Student: How does a binder grip a helical surface where greasy patches of leucine, alanine and isoleucine lie among acids and arginines?

Tutor: It has to cover the hydrocarbon while giving nearby charges suitable partners. Here that surface belongs to a co-chaperone DjlA N-terminal domain-containing protein from Rhodothermales. All the structures and outcomes we discuss are computed, and none is measured.

Student: The target sequence is: MIERDFLLRQVHQLAQVLAAVIGRRGEGDHVEAEEALAEGLQSTLGVRLDRLRAMSRPEVTALVSEDGAVSAEKAVALADVLSEDAEAEGRVRARWLYEAALAVGGPVPFDVQARLDALPEG

The starting nanobody, numbered sequentially along its chain, is: DVQLVESGGGLVQAGGSLRVSCAASGRTFLIYGTGWFRQAPGKEREFVAAISSPDDGTYYADSVKGRFTISRDSAKNTVYLQMNSLKPEDTAVYYCAAAFVSVPEFYRDPDAYNYWGQGTQVTVSS

Every edit is to the nanobody. What comes of tyrosine 32 to arginine, in CDR1?

Tutor: It underperforms in silico. Tyr32 lies against the target's Val76, Pro109 and Arg115, hydrogen bonding to Asp80 and Arg115. The variant has no reliable pose, so I can only infer that losing the ring matters here.

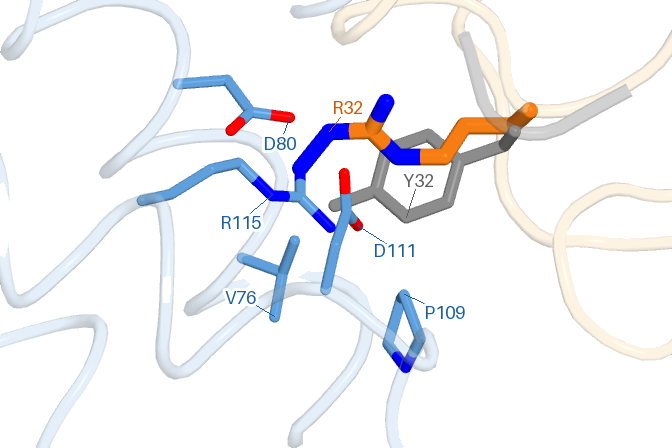
Tyrosine 32 to arginine near target Val76, Asp80, Pro109 and Arg115, with the old side chain gray, the new orange and target residues blue. Here and below, any dashes link polar atoms that lie close in one sampled model; the description keeps to bonds found in a majority of the models.

Student: And phenylalanine 106 to aspartate with aspartate 111 to glutamine, in CDR3?

Tutor: The modelled interface deteriorates, and the placement becomes uncertain. Phe106 covers the target's Leu8 and His12, while binder Asp111 makes a backbone hydrogen bond to His12. A charge beside leucine is plausibly costly, but either edit could be responsible.

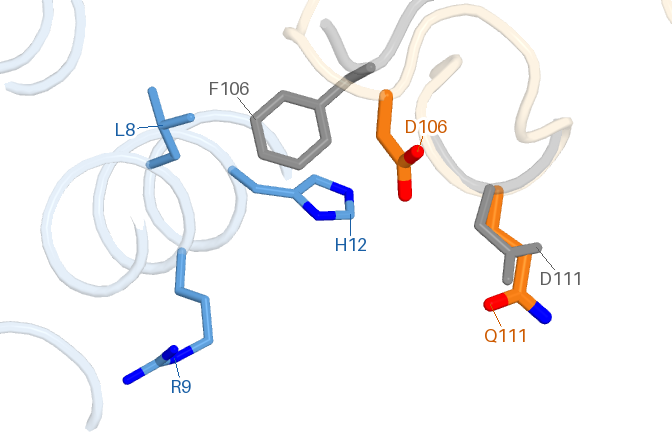
Phenylalanine 106 to aspartate and aspartate 111 to glutamine, overlaid on the earlier pose near target Leu8, Arg9 and His12.

Student: What about glycine 57 to serine in CDR2, with arginine 108 to tyrosine in CDR3?

Tutor: That pair is inferior by the score, with no dependable pose. Neither original residue steadily touches the target, so contacts don't explain it.

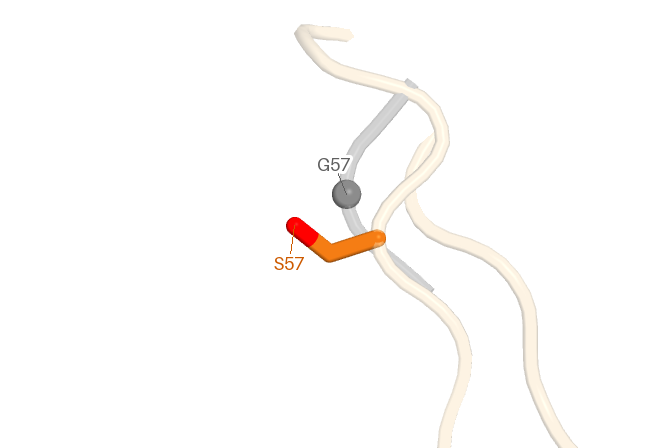
Glycine 57 to serine, with no target residue close enough to draw.

Student: Tyrosine 115 to alanine, at the end of CDR3?

Tutor: The modelled interaction gets weaker. Tyr115 only grazes the target's Ala19, Ile22 and Gly23, yet the variant cannot be placed confidently. Perhaps the ring supports its own loop.

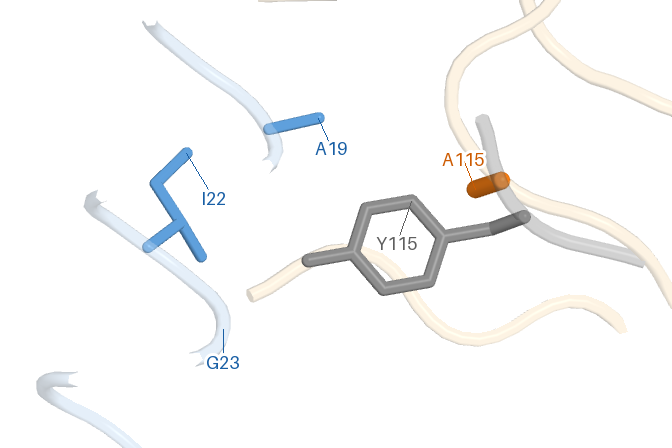
Tyrosine 115 to alanine beside target Ala19, Ile22 and Gly23.

Student: Serine 53 to tryptophan in CDR2, with valine 101 to serine in CDR3?

Tutor: The score is essentially unchanged, so the starting design remains the incumbent. Trp53 gains packing on the target's Phe110, and binder Phe106 reaches Arg9. Ser101 brushes the target's His12 and Ala15 as valine does, but loses Val11. Extra contact need not bring a net gain.

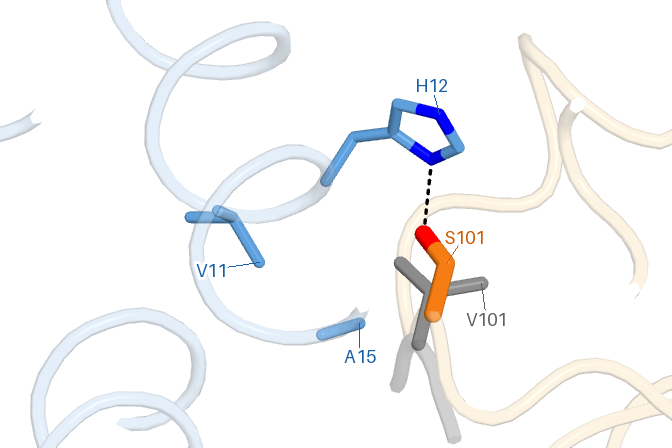
Valine 101 to serine near target Val11, His12 and Ala15.

Student: Suppose tyrosine 32 to arginine comes with phenylalanine 106 to leucine.

Tutor: This outperforms the incumbent in silico, and both edits carry forward. Arg32 replaces tyrosine's hydrogen bond to target Asp80 with a salt bridge, though it rests against the like-charged Arg115. Leu106 touches the target's Leu8 and His12 more lightly than phenylalanine. Since Arg32 alone underperforms, its value seems to depend on context; Leu106 is never tried alone.

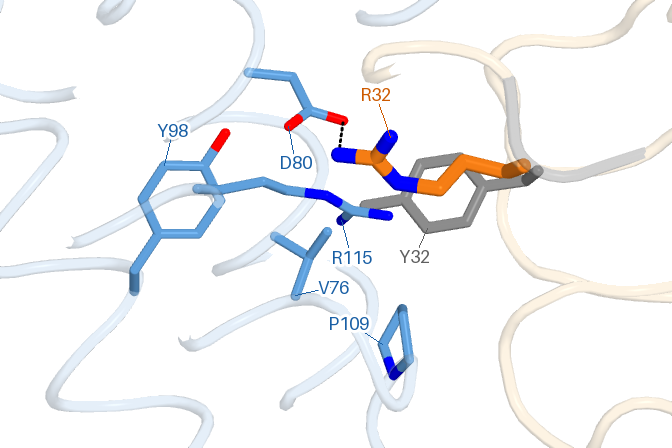
Tyrosine 32 to arginine among target Val76, Asp80, Tyr98, Pro109 and Arg115.

Student: How does alanine 112 to glycine fare, in CDR3?

Tutor: It is inferior by the score. Both residues just skim the target's His12, so contacts say little. Glycine may loosen the loop.

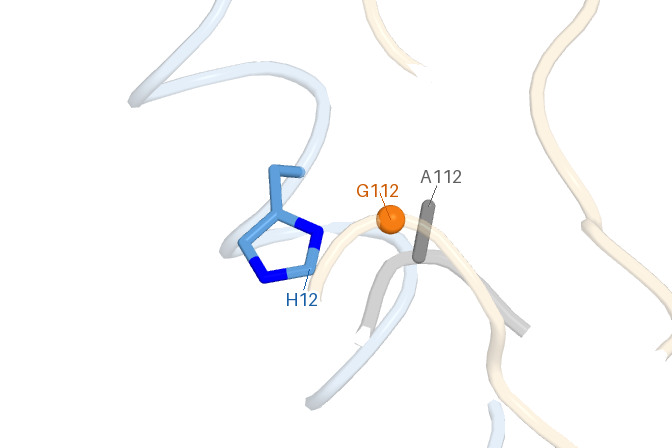
Alanine 112 to glycine beside target His12.

Student: Arginine 32 to aspartate, with aspartate 111 to threonine?

Tutor: The modelled interaction gets weaker. Asp32 forms a salt bridge with the target's Arg115, but now sits near the like-charged Asp80. Binder Thr111 keeps the backbone hydrogen bond to target His12. That suggests Asp80 is the more useful partner, although this round cannot separate the edits.

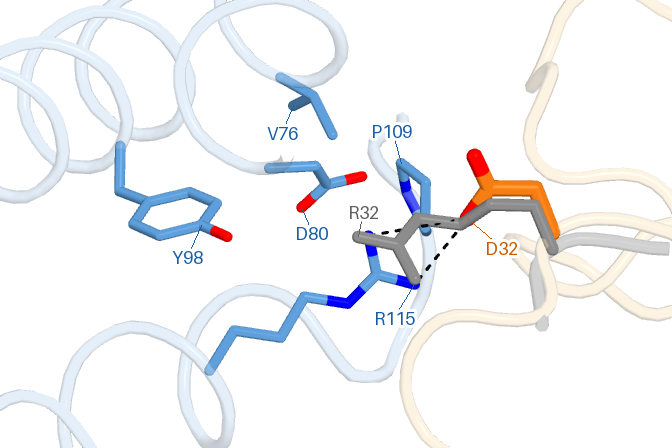
Arginine 32 to aspartate near target Asp80, Pro109 and Arg115.

Student: Glutamate 105 to aspartate, in CDR3?

Tutor: The modelled interface deteriorates sharply. Glu105 forms a salt bridge with the target's Arg4, whereas the variant has no trustworthy pose. Aspartate keeps the charge but is one methylene shorter, so reach probably matters.

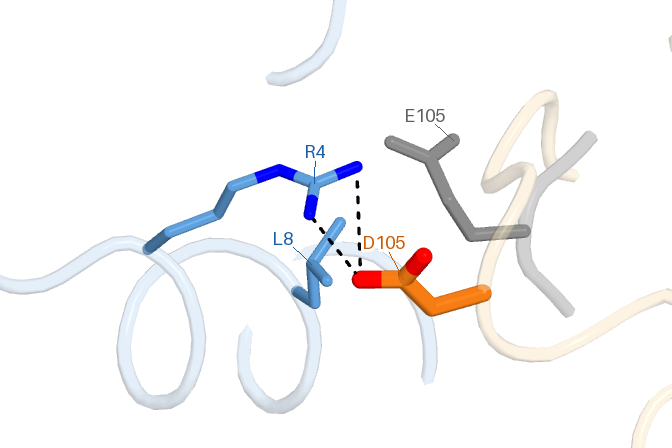
Glutamate 105 to aspartate near target Arg4 and Leu8.

Student: Serine 53 to tryptophan again, now with alanine 112 to glutamate?

Tutor: That underperforms badly in silico, leaving no convincing pose. The original residues only brush the target, Ser53 at Phe110 and Ala112 at His12. Trp53 is tolerated in the earlier pairing, which casts suspicion on glutamate's size or charge, but the background differs too.

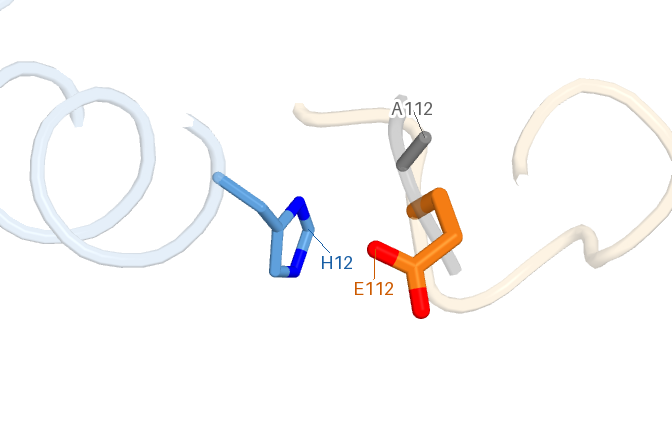
Alanine 112 to glutamate beside target His12.

Student: Phenylalanine 29 to serine in CDR1, with valine 101 to serine?

Tutor: The pair is superior by the score and becomes the incumbent. Phe29 only grazes the target's Glu84, Asp111 and Arg115, while Ser29 retains a light touch on Asp111. Position 101 goes from packing on target Val11 to skimming Val11 and Ala15. A small polar residue may suit the charged surroundings of position 29, but neither edit earns separate credit.

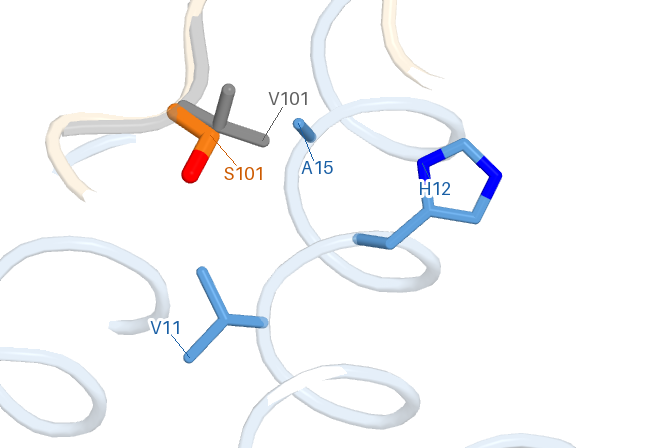
Valine 101 to serine by target Val11, His12 and Ala15.

Student: Phenylalanine 100 to isoleucine, in CDR3?

Tutor: The modelled interaction gets much weaker. Phe100 covers the target's Leu18, Ala19 and Ile22. Ile100 keeps the first two and picks up Ala15, but loses Ile22. A broad ring seems to span this hydrophobic patch better than a shorter, branched chain.

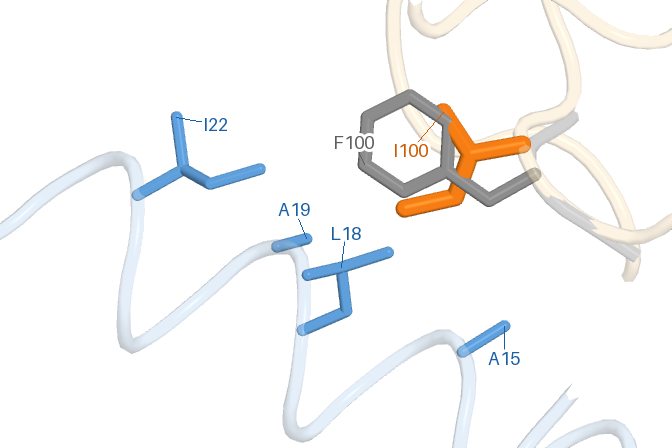
Phenylalanine 100 to isoleucine against target Ala15, Leu18, Ala19 and Ile22.

Student: Arginine 32 to asparagine, with asparagine 114 to aspartate in CDR3?

Tutor: This is far inferior by the score. In the incumbent, Arg32 bridges to both Asp80 and Asp111 of the target. Asn32 gives up those salt bridges, keeping target Pro109 and hydrogen bonding to Arg115. Asp114 still meets target Ala19, now bringing a charge to a nonpolar neighbour. Binder Arg27 and Leu30 also lose target Ile22. Either edit could contribute.

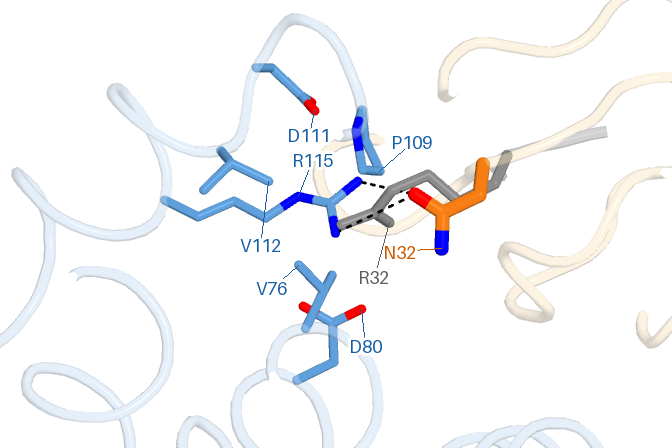
Arginine 32 to asparagine near target Asp80, Pro109, Asp111 and Arg115.

Student: Serine 29 to leucine, with tyrosine 115 to leucine?

Tutor: The modelled interface deteriorates. Leu29 adds only a glancing contact with the target's Arg115, and binder Leu115 loses tyrosine's light touch on target Ala19 and Ile22. This fits the alanine result in suggesting a role for the ring, though Leu29 may share the blame.

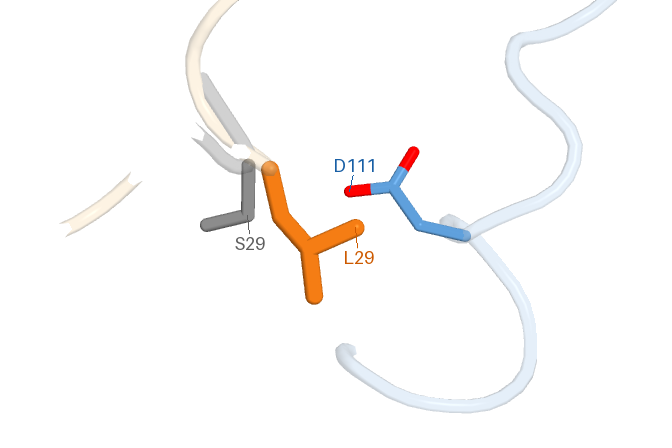
Serine 29 to leucine near target Asp111.

Student: And asparagine 114 to glutamine?

Tutor: It outperforms the incumbent in silico and is kept. Asn114 rests on the target's Ala19, whereas Gln114 lies along Ala15, Gln16 and Ala19. Binder Tyr115 also settles onto Ala19, though Leu106 loses target His12. The extra methylene probably lets a neutral amide cover more helix.

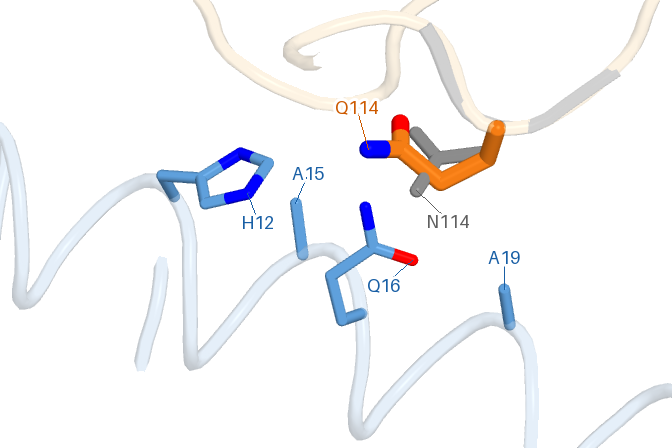
Asparagine 114 to glutamine beside target His12, Ala15, Gln16 and Ala19.

Student: Which design is best overall?

Tutor: This last one, carrying Ser29, Arg32, Ser101, Leu106 and Gln114. It is far superior to the start by the score, although its predicted interface is only moderately confident.

Its sequence is: DVQLVESGGGLVQAGGSLRVSCAASGRTSLIRGTGWFRQAPGKEREFVAAISSPDDGTYYADSVKGRFTISRDSAKNTVYLQMNSLKPEDTAVYYCAAAFSSVPELYRDPDAYQYWGQGTQVTVSS

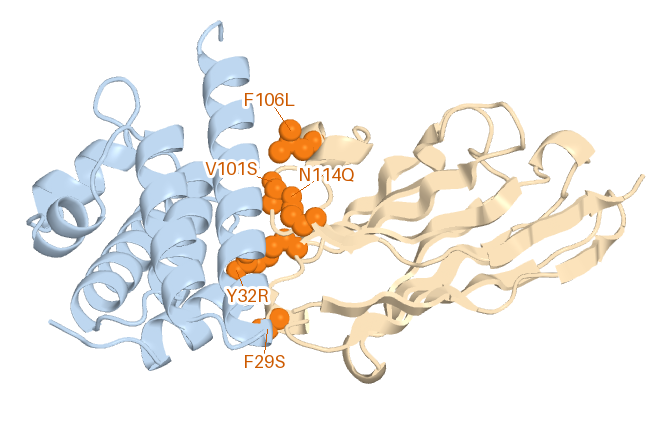
The final complex, with the target pale blue, the binder pale orange and side chains that differ from the start as orange spheres.

Student: So what does this target want from a binder?

Tutor: The predictions favor an aromatic ring at binder position 100 over the target's Ala15, Leu18, Ala19 and Ile22, with binder Leu30, Gln114 and Tyr115 around that patch. Binder Val103 and Leu106 supply hydrocarbon against target Leu8.

Around this core, they favor long charged side chains: binder Glu105 reaching target Arg4, and binder Arg32, in the company of Leu106, pairing with target Asp80 and Asp111. Binder Arg27 bridges to target Glu84, though it is never varied. Serines at 29 and 101 are favored as a pair.

They disfavor shortening Glu105, removing the rings at 100 or 115, and replacing Ala112 with glycine. Acids at 32, 106, 112 and 114 also look unpromising, though each appears only alongside another edit.